A phenylalanine on a helix of erythropoietin from Clupeocephala, the fish version of the hormone that drives red blood cell production, was the most distinctive residue of the target site. Beside it lay a loop bearing a valine and a second helix bearing leucines and arginines, so that a hydrophobic patch was bordered by charges. The binder was a 94-residue helical minibinder. Nothing was measured in a laboratory: all structures were computed, and each effect was judged from the predicted interface.

Target sequence: MLQKTGRGLLALLLIVLEWTRPGLPTPLRPICDLRVLDHFIKEARDAEVAMKSCREGCSLSDSVTVPQTTVDFDVWEKKNALEQAQEVQSGLWLLQQALSLLRTSVTNTAMHSHIDNSIRNLLSINAVLRSLNIQEYTPPASTAGLEGTWRVSSATDLLQVHVNFLRGKVRLLLLDAQACQQDVS

Starting binder sequence: MSSLSEEERELLEEAAEKIEHLARVYAASGRAEEGIEEIEEAFEELEERLRERGLEEAAERASALGTRMPALFEIAVESGDIEGFIRRLRRRLQ

Modelled complex:
Amino acid sequence: MLQKTGRGLLALLLIVLEWTRPGLPTPLRPICDLRVLDHFIKEARDAEVAMKSCREGCSLSDSVTVPQTTVDFDVWEKKNALEQAQEVQSGLWLLQQALSLLRTSVTNTAMHSHIDNSIRNLLSINAVLRSLNIQEYTPPASTAGLEGTWRVSSATDLLQVHVNFLRGKVRLLLLDAQACQQDVS
Amino acid sequence: MSSLSEEERELLEEAAEKIEHLARVYAASGRAEEGIEEIEEAFEELEERLRERGLEEAAERASALGTRMPALFEIAVESGDIEGFIRRLRRRLQ
């Protein structure tokens, strides 16, 4: 993580440079076409597939709290933008905590890069949300008693929740983000 | 930006009915990938029809919806909430 190769840093710099280019016509920002999120979803699926093939050293050491992944559009549409952002950011925070535990639980070194990529991608999603002027999320002191959450105890179930949360609520938030609307009226 | 003309309104209603039908059929049959393609094509058809009538602003809105609504259909299928997709579709095509 402290290495100077900085692949995660390079990716963030490229994203920032793309967003800060001066004087260009204003097409939709690249994040709004979802290709970055689709890439993160693909990497999350790759991790899930690799976990299903793992025979040894891939146990989750304790159950973890995870967000609900299902979408009910009527419920979602009744939330204001702050509530929508807080729900997604709360889920991202829960998944970061859960994947961090998974990372320390797993001894299979082939899985480490998959889990590390997934954690880095969650950090990148948070950076993107911040750049879109979406309200900052203040995480709770603990995961206990959080509304709209549940627990999983298998590594495979955790990674499936991760995939489904990105494909559903994260994608929906980005599709609805005000900054992703037309820049001219 | 003018209010909807009767012609624009009829085209939007026809598209909404078609897309609603596609969404229900493909969600019920478990053929979501095929449904995504059919919905994309329906928005492309709507855009083309609007441009043929000179309704350029409506055509641009249809084009924008065509890049976003198929993703919402996929979310609805994965979450089992196709009625939510249909309500959102109807609001966007008004």

In the starting model, helix 3 of the binder placed L72, I75 and A76 against target F73. Binder E74 and E78 formed salt bridges to target arginines, while R88 and R91 on binder helix 4 paired with acidic target residues. Each variant carried one binder mutation and was compared with the working design, meaning the best design up to that point.

I75L lowered predicted affinity. Binder I75 had packed against target V71, F73, R171 and L172, in the middle of the patch. The leucine variant could not be docked with confidence, so its contacts were unknown. Because the two side chains are equal in size and similarly hydrophobic, the loss suggested that the β-branched shape of isoleucine mattered.

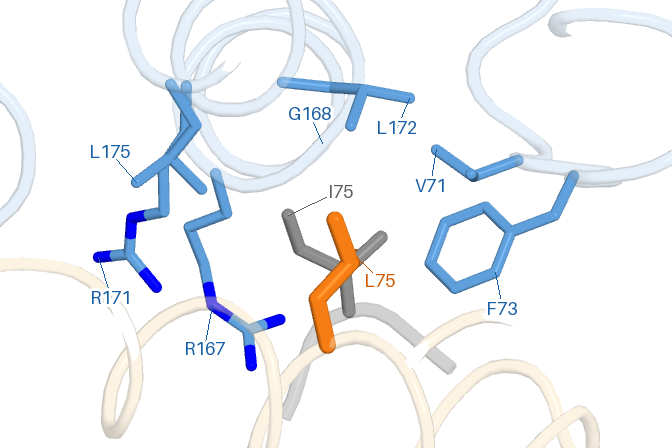
I75L is shown with target V71, F73, R171 and L172, with the old side chain in gray, the new one in orange and target residues in blue. These views use one predicted model apiece and draw its polar contacts as dashes; the description keeps to bonds found in a majority of the models.

E78V left predicted affinity essentially unchanged. The glutamate, on binder helix 3, had lain against target R167 and formed a salt bridge with it, whereas valine only grazed that arginine. This ion pair appeared dispensable, perhaps because binder E74 also engaged R167. The working design retained E78.

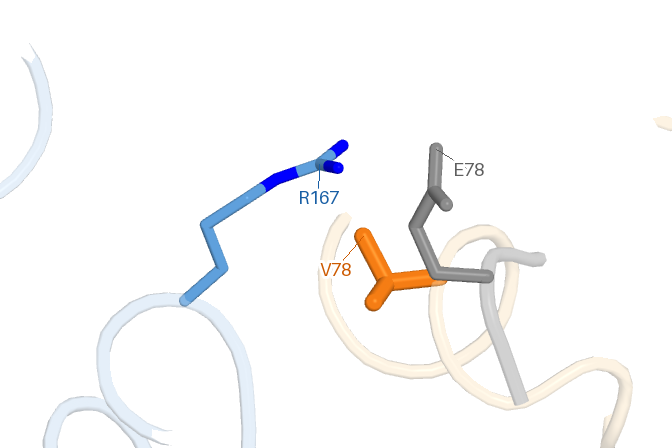
E78V is shown with target R167.

With I75Y, the modelled interface deteriorated sharply. The isoleucine's packing among target V71, F73, R171 and L172 gave way to a complex too uncertain to interpret. A long, rigid phenol ring was probably more than this space could accept.

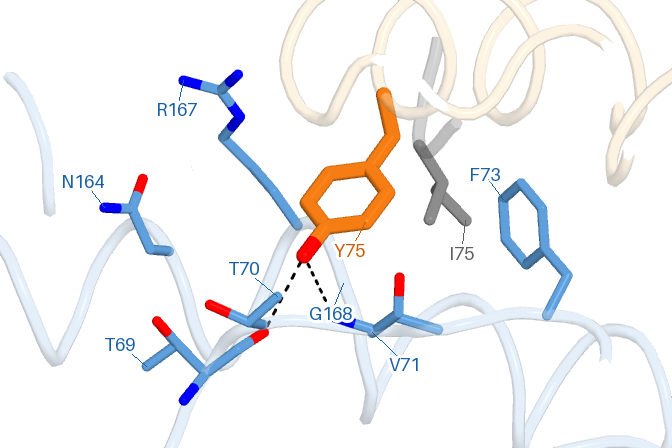
I75Y is shown with target V71, F73, R167 and G168.

S79L was inferior by the score. Binder S79, at the end of helix 3, had rested on target V71 and hydrogen-bonded to its backbone. No reliable binding mode emerged for leucine. It may have given up the serine's polar contact without fitting well enough to compensate.

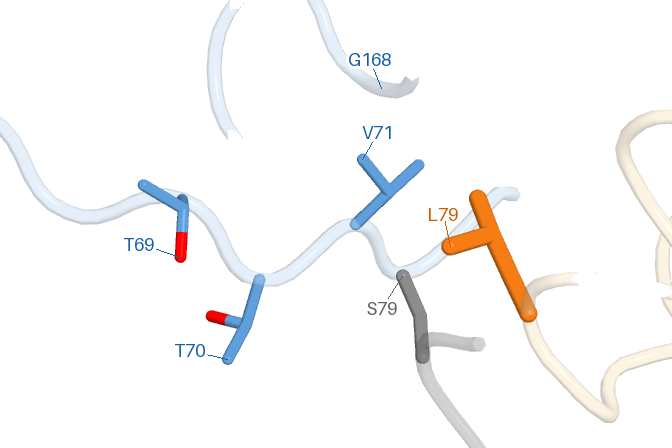
S79L is shown with target T69, T70, V71 and G168.

Predicted affinity fell steeply with I75F. As with tyrosine, no dependable arrangement replaced the isoleucine's contacts with the hydrophobic patch. Phenylalanine lacks the hydroxyl, so the bulk and shape of the ring were the likelier problem in both cases. The starting sequence remained the working design.

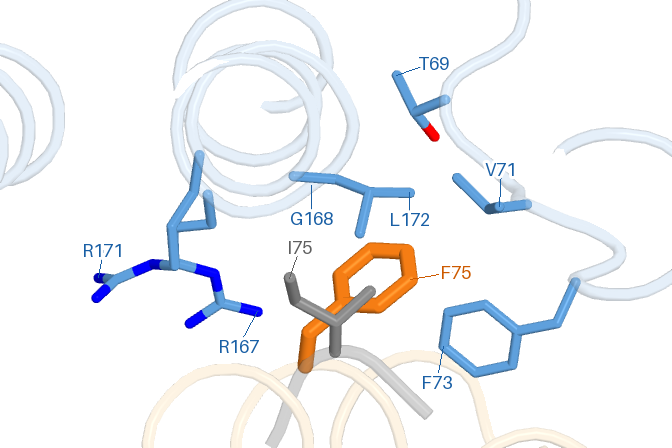
I75F is shown with target V71, F73, R171 and L172.

A71S raised predicted affinity and was carried forward. The alanine, on binder helix 3, had only brushed target R171 and L175, whereas serine packed against L175. Elsewhere, binder R68 lost its hydrogen bond to the L175 backbone. The slightly larger side chain may have filled the edge of the interface more closely, although no new hydrogen bond to the target accounted for the gain.

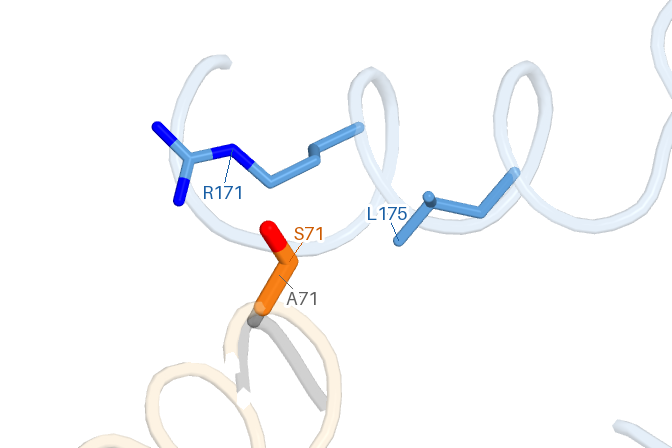
A71S is shown with target R171 and L175.

R68Y made no appreciable difference to the modelled interface. Binder R68, a turn earlier on the same helix, had packed on target L175. Tyrosine preserved that contact and added a hydrogen bond to target D176. The extra bond brought no evident benefit, possibly because it competed with water at the rim of the site, and R68 was kept.

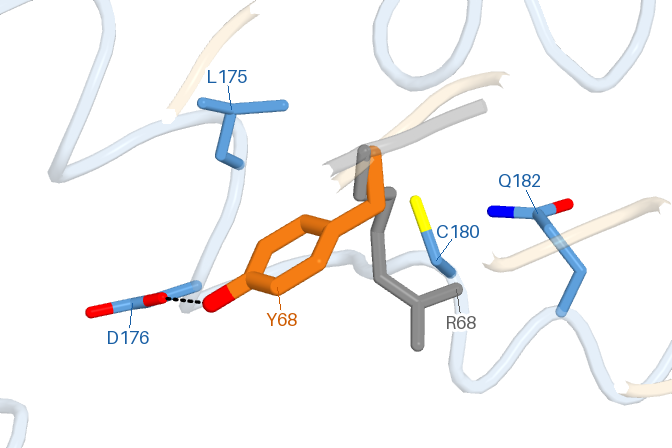
R68Y is shown with target L175, D176, C180 and Q182.

For R91H, predicted affinity was lower. Arginine had reached from binder helix 4 to form a salt bridge with target E77, but histidine, shorter and mostly uncharged, made no lasting target contact. Binder R87 took up a bridge to E77 and binder R68 gained hydrogen bonds to the backbone of target L174 and L175, while binder S71 lost its packing on L175. These rearrangements apparently did not make up for the loss, and the mutation was dropped.

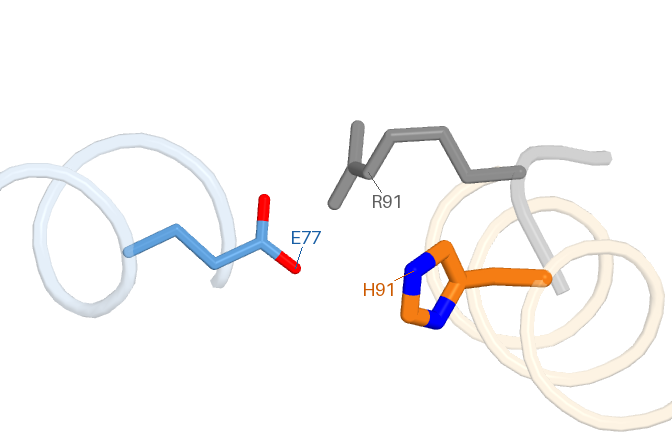
R91H is shown with target E77.

I75F, now introduced alongside S71, was again far inferior by the score. Isoleucine had still been seated against target V71, F73, R171 and L172, and the phenylalanine variant again had no trustworthy placement. The poor tolerance for a ring here thus held in both backgrounds.

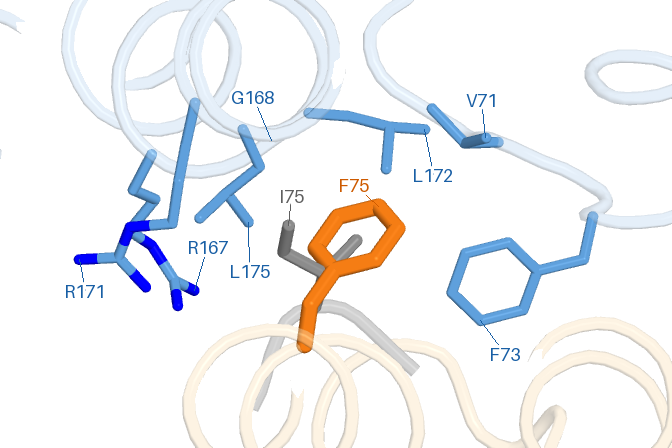
I75F in the S71 background is shown with target V71, F73, R171 and L172.

E74A caused a large fall in predicted affinity. From helix 3, binder E74 had formed salt bridges with both target R167 and R171, whereas alanine made only marginal contact with R171. The contrast with E78V suggested that the two glutamates were not equivalent, and that the one at position 74 did more to balance this positively charged part of the target.

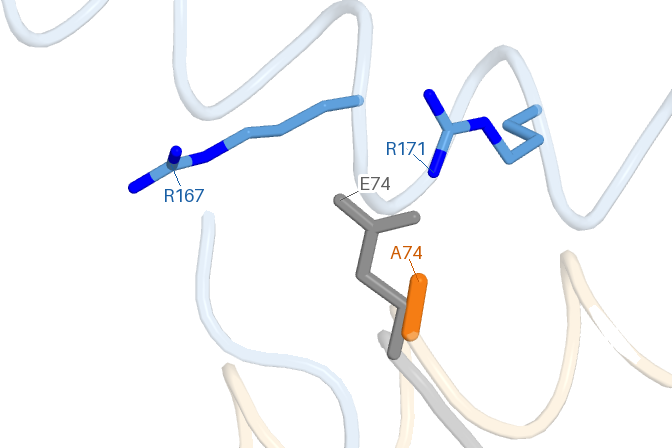
E74A is shown with target R167 and R171.

The modelled interface also deteriorated greatly with D81N. Binder D81, in the loop after helix 3, had packed on target F73 and hydrogen-bonded to its backbone, while lying near the like-charged target D72. Removing that charge might have been expected to help, yet the asparagine variant gave no convincing complex. Aspartate may have been the better acceptor for the backbone bond, or may have held the binder loop in shape, but the contacts did not settle the cause.

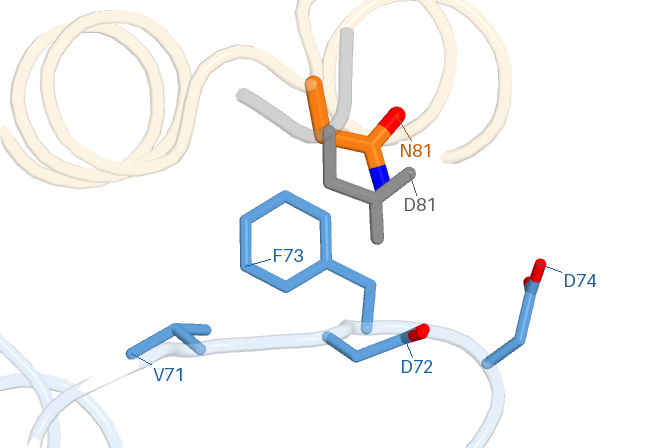
D81N is shown with target V71, D72, F73 and D74.

L72Y improved the modelled interface and joined S71 in the working design. The leucine, on binder helix 3, had packed on target F73 and L175. Tyrosine kept both contacts, extended to target L172 and D176, and hydrogen-bonded to D176 and to the L175 backbone. A hydrophobic ring with a polar tip seemed well suited to this boundary between the patch and an acidic residue. In addition, binder R68 engaged target Q181 and the C180 backbone, and binder R88 packed on target F73. Binder E74 lost its bridge to target R167 but kept the one to R171.

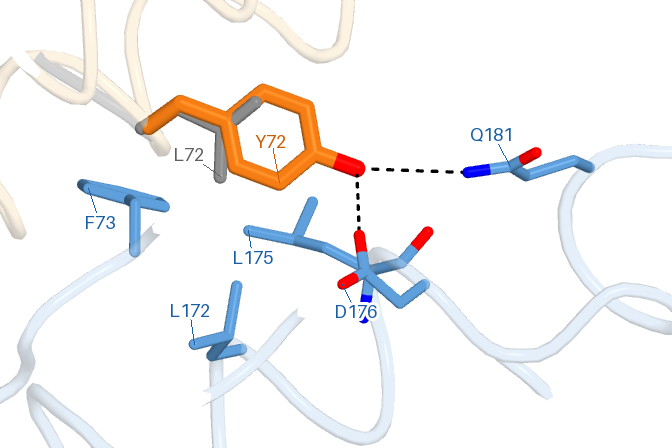
L72Y is shown with target F73, L172, L175, D176 and Q181.

Predicted affinity rose with S79F, which was also adopted. In the working design, binder S79 had packed on target T70 and V71 and hydrogen-bonded to the V71 backbone. Phenylalanine gave up that bond but kept the packing and reached target R167 and G168, spanning the target's loop and helix. Glycine has no side chain and probably left room for a flat ring, which could explain why phenylalanine helped where leucine had not.

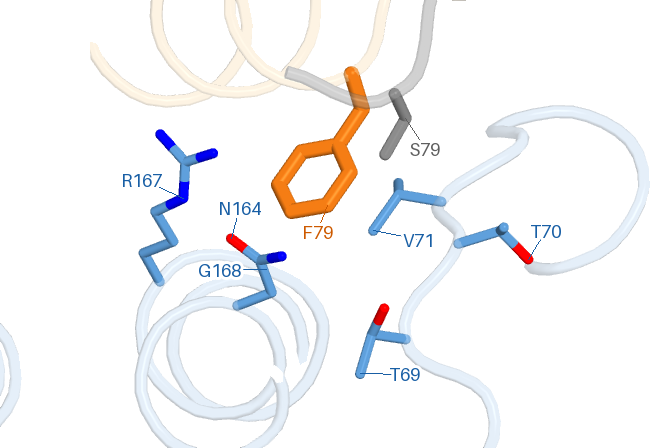
S79F is shown with target T70, V71, R167 and G168.

E57R was neutral by the score. Neither glutamate nor arginine at this position, early in binder helix 3, made a persistent target contact. The charge reversal was presumably too far from the site to matter, and it was not retained.

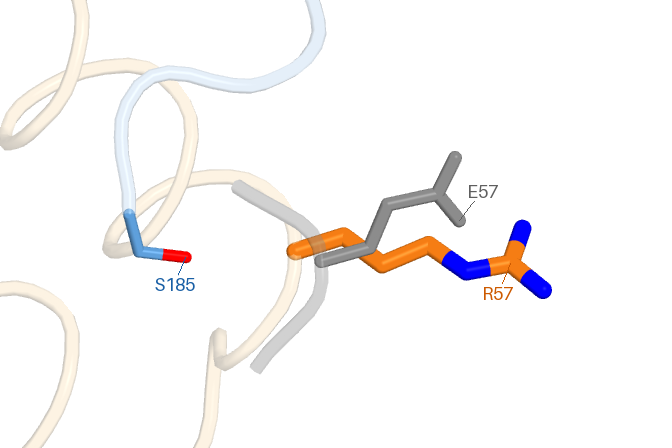
E57R is shown with target S185.

Predicted affinity was much lower for F79N. Asparagine restored a hydrogen bond to the backbone of target V71 and packed on that residue, but lost the ring's contacts with target T70, R167 and G168. Binder D81 also ceased to pack on target F73. The polar bond was apparently a poor substitute for the broad aromatic contact.

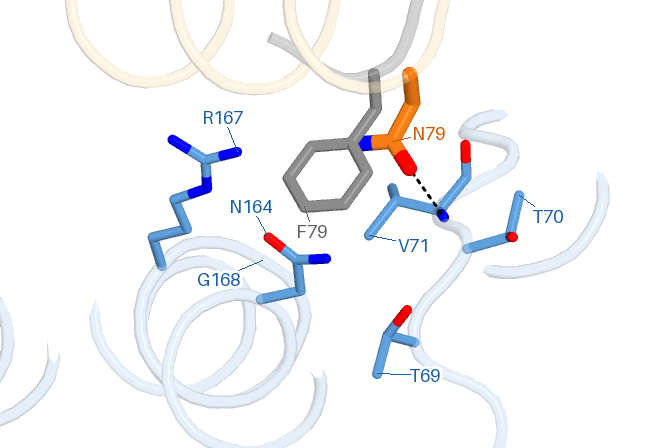
F79N is shown with target T70, V71, R167 and G168.

With F79L, predicted affinity dropped markedly. The ring's packing across target T70, V71, R167 and G168 was exchanged for a complex that could not be modelled reliably. Leucine had now fared worse than both serine and phenylalanine here, implying that shape counted as well as hydrophobicity. F79 was kept.

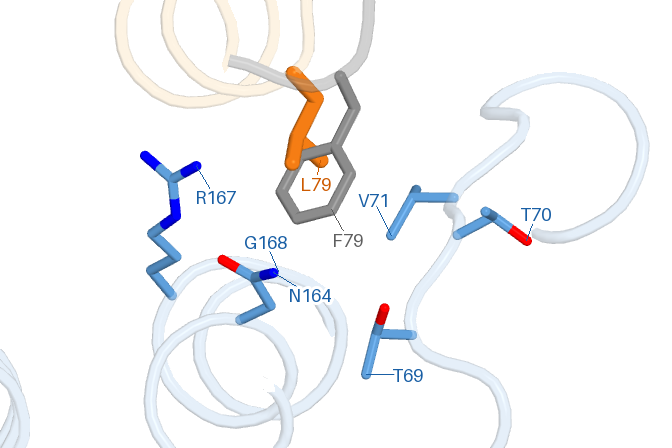
F79L is shown with target T70, V71, R167 and G168.

E6P had no clear effect on predicted affinity. This position in binder helix 1 lay away from the target with either side chain. Proline is often tolerated in the first turn of a helix, which may explain the absence of a penalty. The working design was unchanged.

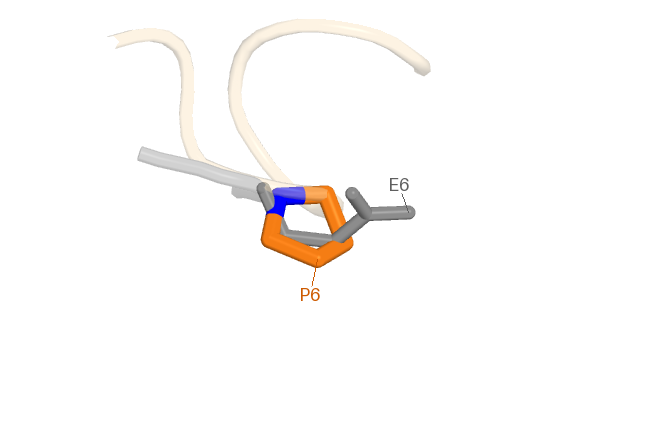
E6P is shown, with no target residue close enough to be drawn.

S63K left the modelled interface about as good as before. Although on binder helix 3, the serine had no stable contact with the target, and the longer, positively charged lysine found none either. It was not adopted.

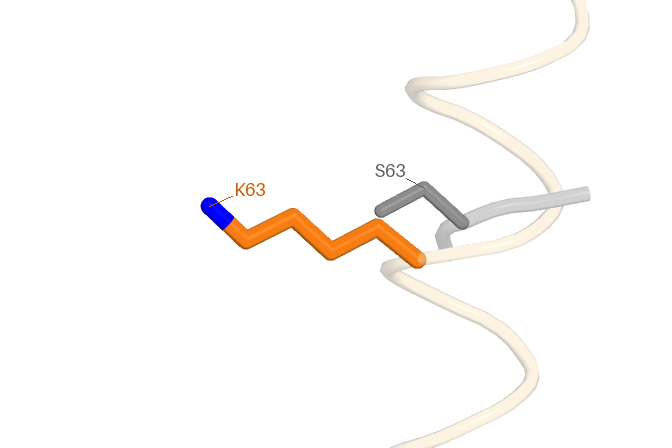
S63K is shown, with no target residue close enough to be drawn.

The best design overall was A71S+L72Y+S79F. It was far superior to the starting design by the score, and its interface was predicted with confidence.

Final binder sequence: MSSLSEEERELLEEAAEKIEHLARVYAASGRAEEGIEEIEEAFEELEERLRERGLEEAAERASALGTRMPSYFEIAVEFGDIEGFIRRLRRRLQ

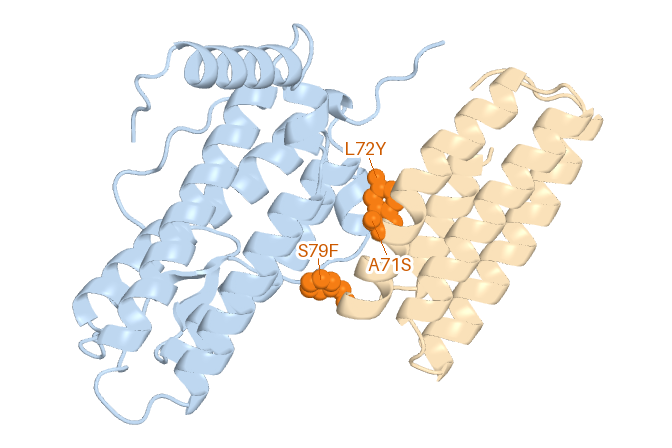
The whole final complex is shown with the target in pale blue, the binder in pale orange and the side chains that differ from the start as orange spheres.

Against this target, the predictions favored an isoleucine at binder position 75, seated among target V71, F73, R171 and L172, with an aromatic residue on either side. At binder position 72 this was a tyrosine, which packed on the hydrophobic patch and hydrogen-bonded to target D176 and the L175 backbone. At binder position 79 it was a phenylalanine lying across target T70, V71, R167 and G168. Serine was preferred to alanine at binder position 71, against target L175.

Around this core, the predictions favored keeping binder E74 opposite target R171, binder D81 at the backbone of target F73, and binder R91 opposite target E77. Binder R88 bridged target E77 and D176 but was not varied. The substitutions tried at binder positions 68 and 78, and at the non-contacting positions 6, 57 and 63, mattered little. The changes to avoid, according to the predictions, were leucine or an aromatic ring at position 75, leucine or asparagine at 79, and loss of the charged side chains at 74, 81 and 91.